The target is a bacterial toxin, and the binder is a nanobody of 114 residues. The site on the toxin combines a helical stretch with neighbouring strands and loops, including the start of the chain.

Toxin sequence: MKFEYDQAKSEANVVKHGISLEEAKVLWSMPESVEIKARSIGEERLMIINRLEGKFYSCVFTRRGEAVRLISFRRSRKYEEELFYGKIRKSQIH

Starting nanobody: QVQLVESGGGLVQVGGSLRLSCVVSGSISSNFIMGWYRQAPGKRREMVADIFYNGSTDYAGSVKGRFTISRDNAKKTSYLQMNNVKPEDTGVYYCRLLYLRSYWGQGTQVTVSS

Predicted structure:
């Protein structure tokens, strides 16, 4: 799987959130990450959510052909954590 | 504390083979991405290969078809099998572990001689 991102945006992400876009790749190495549609204008955006070191993180991304383009990576907001738990709880009903 | 220890570097003939190993020790989740980067004198450090916990891989175009990355999740070890080596493969090879931050090994020298 190929990943891409704008280096300037990755630097901006470090300034804003304390972590780079490179680190977001780990969410694709985790089991049971949750993907949802993210708010977008124009190109459709997705969000992947999971726990890393006991804390929730969210990455906004889009798909570009065979590549994943990383847009932002930060600590999850409360409603994003709730969506993660809602998806996991739903899958366990069976 | 997370520590990465590379081994297997050394001198290899053009067209020959070499296998690098990287062992991760310390308290960390096993879901990390493992990778190999290299740096030749006067050049920037460049990605060689990455491997995800599920075994998915990515390679630099210059090594695709010649190098193979693999991992043993139980041993927290990655391997870089270098086949048909070329002079341009000479450099210091760094193991990288990616989780919430990058962790780097000290590097191991690979020298391709003609």
């Amino acid at each position: 799987m190929k990943f891409e991102y704008d280096q300037a945006k990755s630097e901006a992400n470090v300034v804003k959130h304390g972590i780079s876009l490179e680190e977001a790749k780990v969410l694709w190495s985790m089991p049971e990450s949750v993907e949802i549609k993210a708010r977008s204008i124009g190109e459709e955006r997705l969000m992947i959510i999971n726990r890393l070191e006991g804390k929730f993180y969210s990455c906004v991304f889009t798909r570009r052909g065979e590549a994943v383009r990383l847009i932002s990576f930060r600590r999850s907001r409360k409603y994003e954590e709730e969506l993660f738990y809602g998806k996991i709880r739903k899958s366990q009903i069976h | 504390q997370v520590q990465l220890v590379e081994s297997g570097g050394g001198l290899v003939q053009v067209g020959g083979s070499l296998r690098l190993s990287c062992v991760v020790s310390g308290s960390i989740s096993s879901n990390f991405i493992m990778g190999w980067y290299r740096q030749a004198p006067g050049k920037r450090r460049e990605m060689v290969a990455d491997i995800f916990y599920n075994g998915s891989t990515d390679y630099a175009g210059s090594v695709k078809g010649r190098f193979t990355i693999s991992r043993d999740n139980a041993k927290k070890t990655s391997y870089l099998q270098m086949n048909n080596v070329k002079p341009e493969d000479t450099g210091v090879y760094y193991c990288r572990l990616l989780y919430l931050r990058s962790y780097w090994g000290q590097g191991t020298q690979v020298t391709v001689s003609s």

Residues are numbered sequentially along each chain, without an antibody numbering scheme. All structures and changes in binding described here are computed, and none is measured. Each round makes substitutions in the current lead, the best nanobody so far, which stays in place unless a variant improves on it.

## Round 1

With phenylalanine 52 to tyrosine and serine 102 to arginine, the predicted effect is, in a word, neutral. In CDR2, either ring at 52 rests against the toxin's Phe3, Trp28 and Ser29. In CDR3, Arg102 adds a salt bridge to toxin Glu23, a hydrogen bond to Ser20 and contact with Glu22, yet the pair brings no net gain.

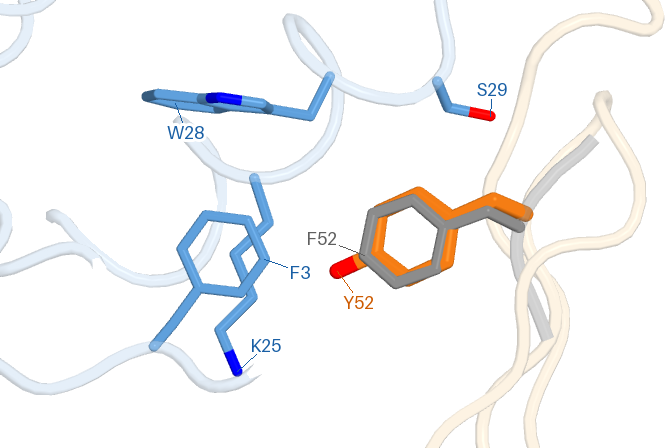
Phenylalanine 52 to tyrosine near toxin Phe3, Trp28 and Ser29, with the old side chain gray, the new one orange and toxin residues blue. The close-ups each come from a single predicted structure, whose polar contacts are dashed; a bond that most other predictions lack is treated as absent in the text.

## Round 2

Once tyrosine 59 to histidine and leucine 100 to isoleucine are made, the predicted interaction weakens. Position 59 only grazes toxin Lys2 in either form. Ile100 keeps the toxin's Leu52 and Glu53 but loses Tyr57, perhaps because it branches closer to the backbone than leucine does.

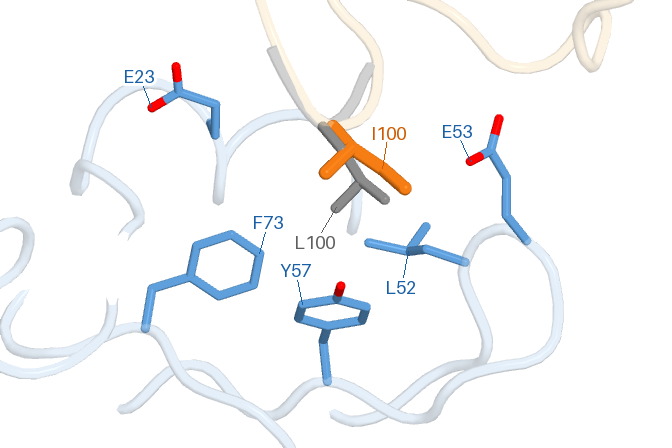
Leucine 100 to isoleucine near toxin Leu52, Glu53 and Tyr57.

## Round 3

The variant with phenylalanine 52 to isoleucine and leucine 98 to isoleucine loses predicted strength against the current lead. Ile98 still lies against toxin Glu22 and Glu23, but Ile52 gives up Phe3 and Trp28, retaining only Ser29. Losing an aromatic ring from this aromatic patch is the likelier cause.

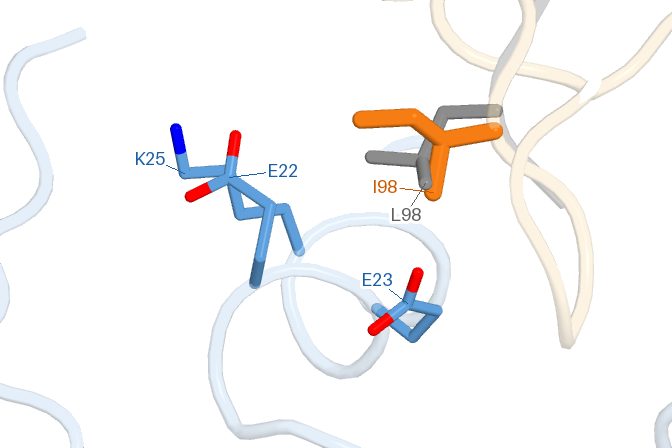
Leucine 98 to isoleucine near toxin Glu22, Glu23 and Lys25.

## Round 4

Leucine 98 to aspartate with tyrosine 99 to alanine is predicted to lower affinity sharply. The complex cannot be modelled reliably, so any explanation rests on the old contacts. Aspartate would bring negative charge to toxin Glu22 and Glu23, while alanine removes the ring covering the toxin's Val26, Leu52 and Glu53.

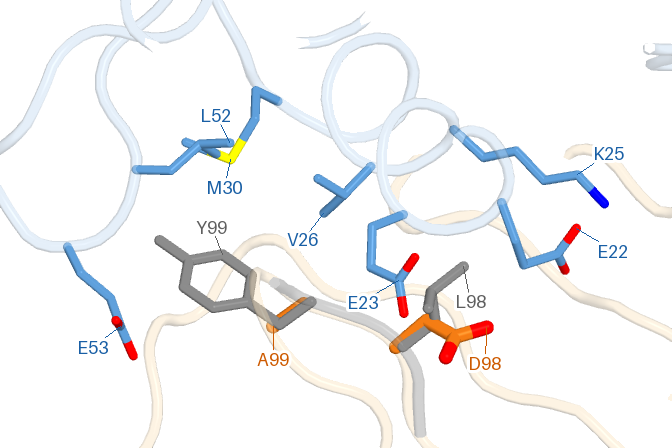
Leucine 98 to aspartate and tyrosine 99 to alanine, laid onto the earlier pose near toxin Glu22, Glu23, Val26 and Leu52.

## Round 5

For aspartate 58 to tryptophan with arginine 96 to asparagine, the prediction is much worse. Again no dependable binding arrangement emerges. The nanobody's Asp58 forms a salt bridge with toxin Lys2, and its Arg96 with toxin Glu22. Neither replacement is charged, which suggests that at least one of these pairings matters.

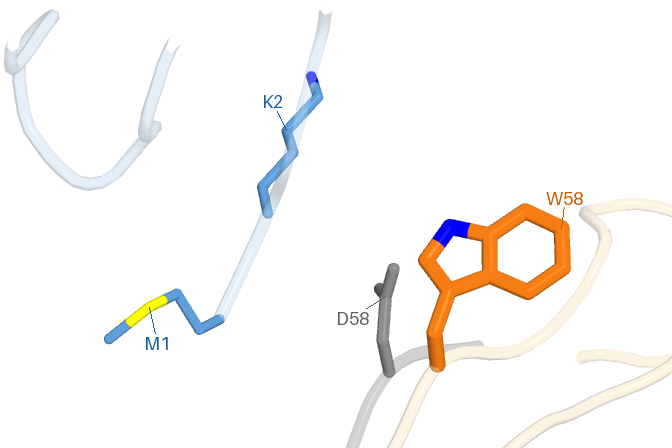
Aspartate 58 to tryptophan near toxin Met1 and Lys2.

## Round 6

After asparagine 31 to threonine and tyrosine 59 to lysine, predicted binding is about preserved. In CDR1, position 31 loses its backbone hydrogen bond to toxin Ser29 and its contact with Met30, but the nanobody's Phe32 takes over both, apparently compensating. Tyr99 and Leu100 of the nanobody shed some contacts, and position 59 stays marginal.

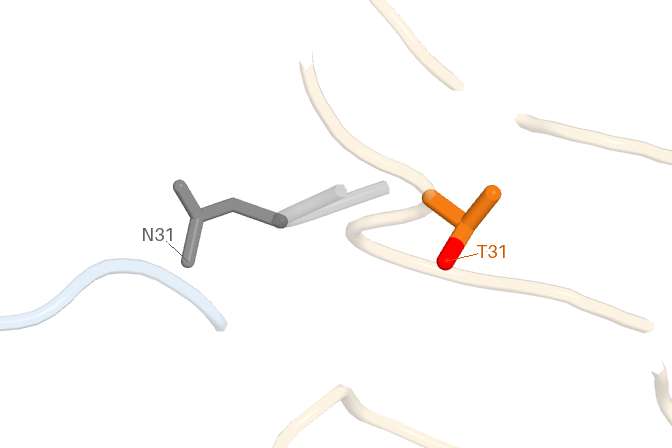
Asparagine 31 to threonine, with the old binder laid onto the new pose and no toxin residue close enough to draw.

## Round 7

The variant with serine 30 to proline and asparagine 31 to histidine gains predicted strength and becomes the current lead. His31 keeps the backbone hydrogen bond to toxin Ser29 and the contact with Met30, and its ring also reaches toxin Pro31. The nanobody's Pro30 has no lasting contact but may stiffen CDR1. Either substitution could contribute.

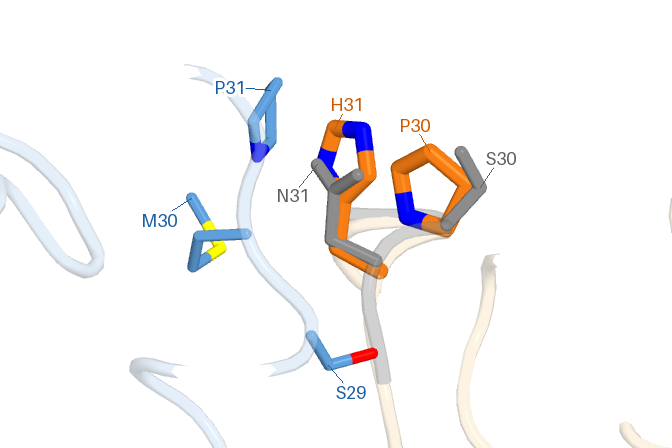
Serine 30 to proline and asparagine 31 to histidine near toxin Ser29, Met30 and Pro31.

## Round 8

Histidine 31 to lysine with leucine 98 to lysine is expected to lower affinity greatly. Lys31 keeps the histidine's contacts. Lys98 forms a salt bridge with toxin Glu22, but the nanobody's Arg96 loses its own, and the new charge sits near toxin Lys25. One bridge merely replaces another, probably with added repulsion.

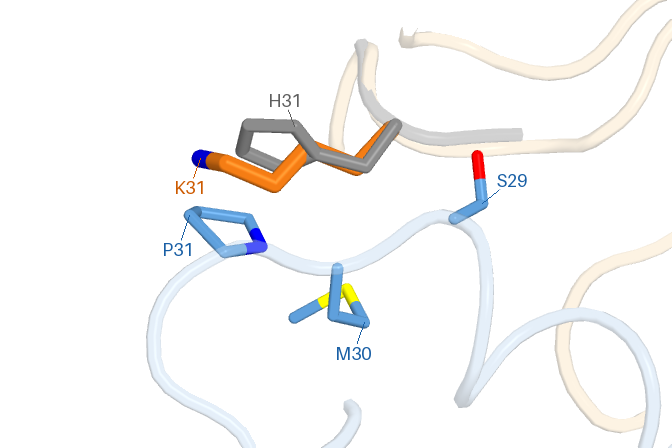
Histidine 31 to lysine near toxin Ser29, Met30 and Pro31.

## Round 9

For phenylalanine 32 to alanine with tyrosine 99 to phenylalanine, the prediction is better, and both are carried into the new current lead. Position 32 remains peripheral. Phe99 gives up a hydrogen bond to the backbone of toxin Glu53, keeps touching Val26, Leu52 and Glu53, and adds Met30. A nonpolar ring plausibly suits this largely hydrophobic patch, although the alanine may also help.

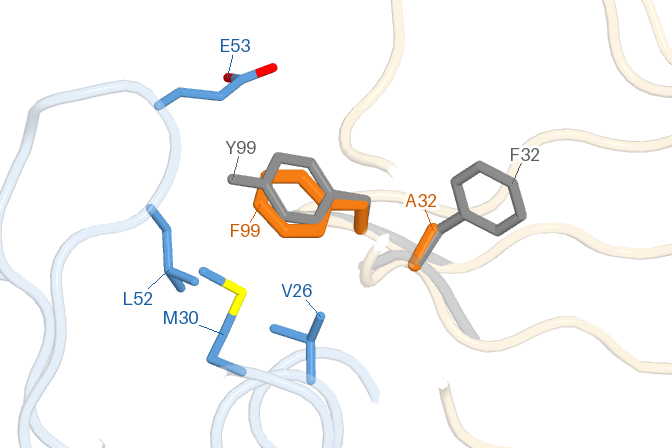
Phenylalanine 32 to alanine and tyrosine 99 to phenylalanine near toxin Val26, Met30, Leu52 and Glu53.

## Round 10

Once histidine 31 to phenylalanine and leucine 100 to phenylalanine are made, the modelled interaction is undermined. Both new rings meet the same toxin residues as their predecessors, so the contacts do not explain the decline.

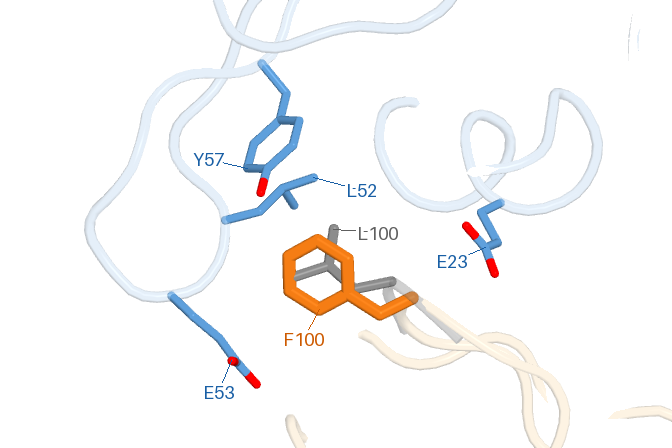
Leucine 100 to phenylalanine near toxin Leu52, Glu53 and Tyr57.

## Round 11

The variant with histidine 31 to serine and tyrosine 53 to leucine loses predicted strength. Both positions keep their backbone hydrogen bonds to toxin Ser29. The small serine no longer reaches toxin Pro31, which may account for part of the loss.

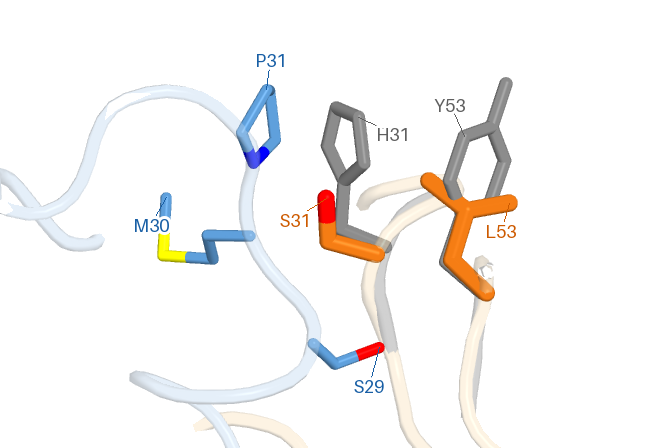
Histidine 31 to serine and tyrosine 53 to leucine near toxin Ser29, Met30 and Pro31.

## Round 12

Serine 56 to alanine with serine 102 to isoleucine is predicted to preserve affinity. Ala56 only brushes toxin Met1, and Ile102 skims Glu22 and Glu23. Both lie at the rim of the interface, where side chains seem freer to vary.

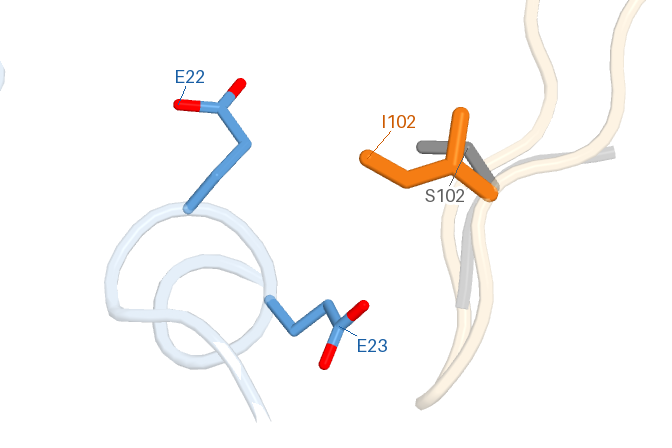
Serine 102 to isoleucine near toxin Glu22 and Glu23.

## Round 13

For histidine 31 to tyrosine with tyrosine 53 to lysine, the prediction is neutral. Tyr31 retains the histidine's contacts and also leans on toxin Ser29, while Lys53 loses its backbone hydrogen bond to that residue. The effects may cancel, or both may be small.

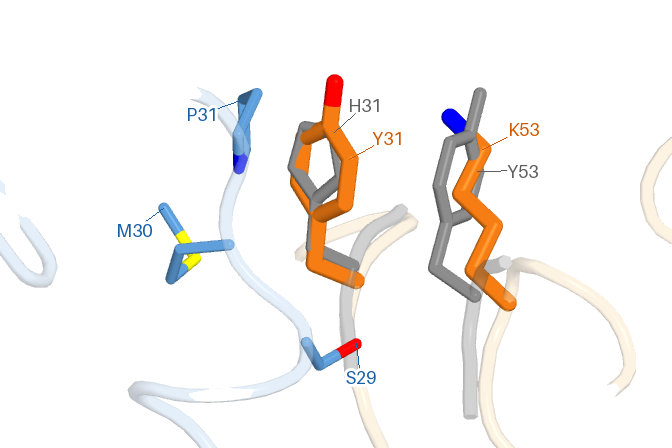
Histidine 31 to tyrosine and tyrosine 53 to lysine near toxin Ser29, Met30 and Pro31.

## Round 14

After proline 30 to serine and histidine 31 to arginine, predicted binding weakens. Arg31 still meets the toxin's Ser29, Met30 and Pro31, and the nanobody's position 30 remains out of steady contact. The contacts offer no explanation, though a more flexible loop is one possibility.

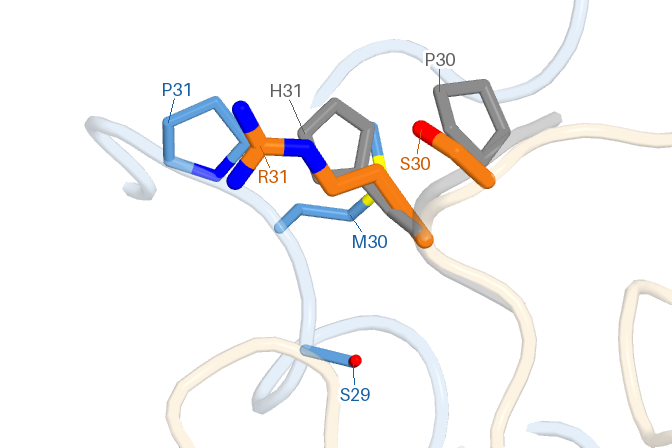
Proline 30 to serine and histidine 31 to arginine near toxin Ser29, Met30 and Pro31.

## Round 15

The variant with isoleucine 33 to tyrosine and tyrosine 53 to leucine loses much of its predicted strength. It has no reliable placement on the toxin. Ile33 sits against toxin Lys25 and Val26, where tyrosine may be too bulky. Leu53 accompanied a milder loss in round 11, which casts suspicion on Tyr33.

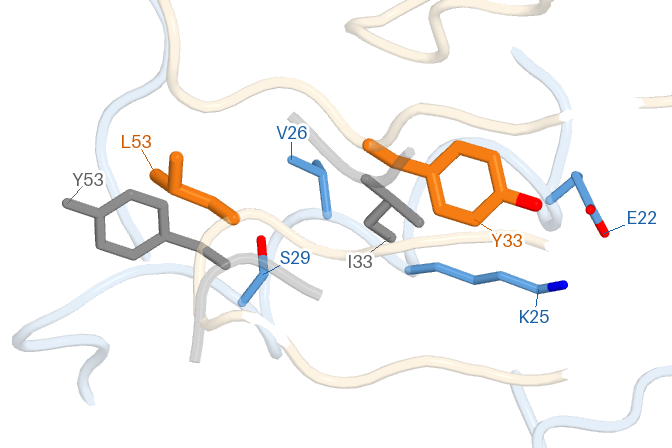
Isoleucine 33 to tyrosine and tyrosine 53 to leucine near toxin Lys25, Val26 and Ser29.

## Round 16

Serine 56 to tyrosine with leucine 100 to proline is computed to lower affinity steeply. Tyr56 gains contact with toxin Met1, but Pro100 loses Leu52 and Tyr57 and only grazes Glu53. Proline is short and restricts the backbone, so it may distort CDR3 as well. Charges also rearrange, with toxin Lys25 pairing with the nanobody's Asp50 and lying near its like-charged Arg96.

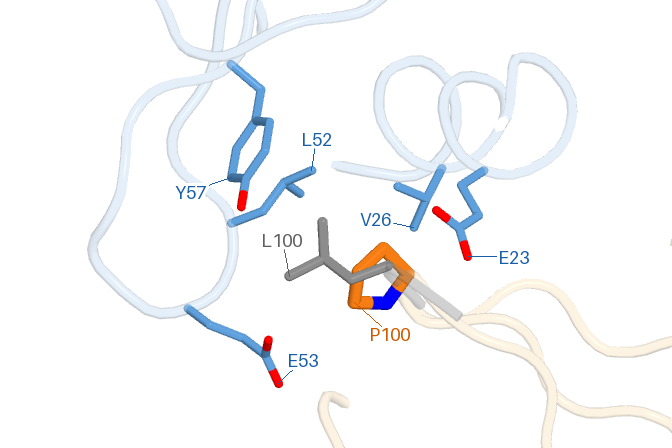
Leucine 100 to proline near toxin Leu52, Glu53 and Tyr57.

## Round 17

For tyrosine 59 to arginine with leucine 98 to threonine, the prediction is worse. The backbone at 59 hydrogen bonds to toxin Lys2 with either side chain. The shorter Thr98 keeps toxin Glu23 but loses Glu22, a plausible cost despite new polar links from the nanobody's Arg96 and Ser102 to Glu23.

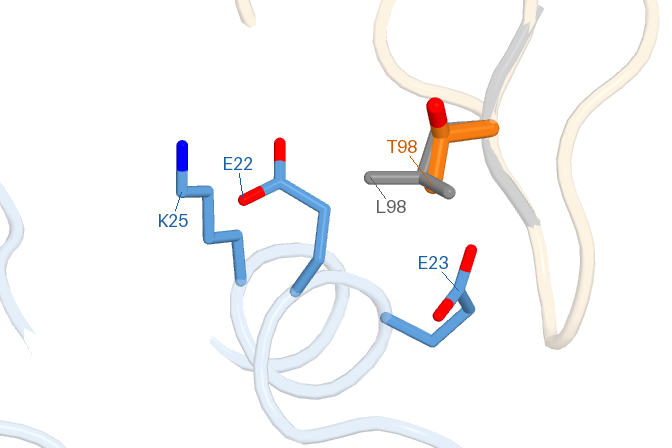
Leucine 98 to threonine near toxin Glu22, Glu23 and Lys25.

## Round 18

Once isoleucine 28 to threonine and serine 56 to asparagine are made, the predicted interaction stays about level. Position 28 has no lasting contact in either form, and position 56 loses only a glancing touch on toxin Met1.

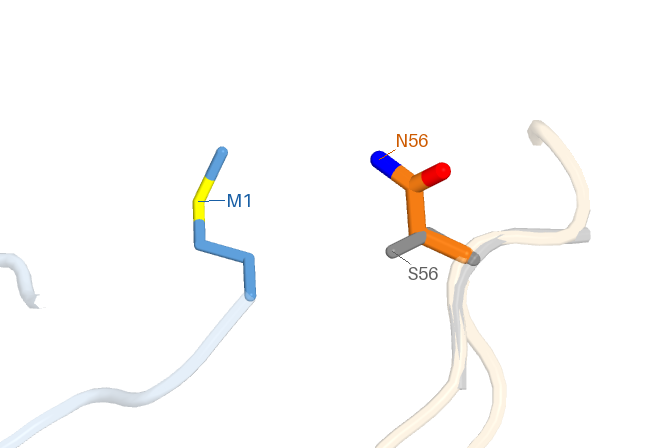
Serine 56 to asparagine near toxin Met1.

## What this target wants

The best design overall comes from round 9. It carries Pro30, His31, Ala32 and Phe99, is modelled with a confident interface, and is predicted to bind far better than the starting nanobody.

Final nanobody: QVQLVESGGGLVQVGGSLRLSCVVSGSISPHAIMGWYRQAPGKRREMVADIFYNGSTDYAGSVKGRFTISRDNAKKTSYLQMNNVKPEDTGVYYCRLLFLRSYWGQGTQVTVSS

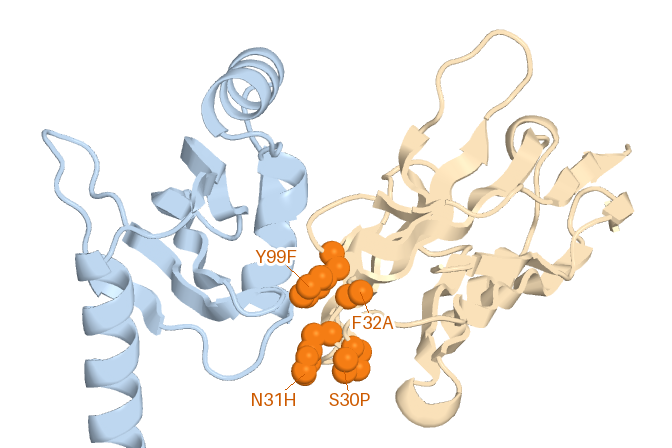
The final complex, with the toxin pale blue, the nanobody pale orange and side chains that differ from the start as orange spheres.

Because substitutions come in pairs, preferences at single positions remain inferences. In CDR3, the predictions favor phenylalanine at 99 over the toxin's Val26, Met30 and Leu52, flanked by leucines at 98 and 100. Every variant that replaces either leucine fares worse. In CDR1, they favor proline at 30, histidine or possibly tyrosine at 31 to reach toxin Pro31, alanine at 32 and the compact isoleucine at 33. In CDR2, they favor an aromatic ring at 52 against toxin Phe3 and Trp28, and keeping Asp58 opposite toxin Lys2. The nanobody's Arg96 likewise is best left paired with toxin Glu22.

Nanobody positions 28, 56 and 102 appear to tolerate change without rewarding it. The predictions argue against removing the salt-bridge partners, placing either charge at 98, stripping the ring from 99, adding bulk at 33 or putting proline at 100.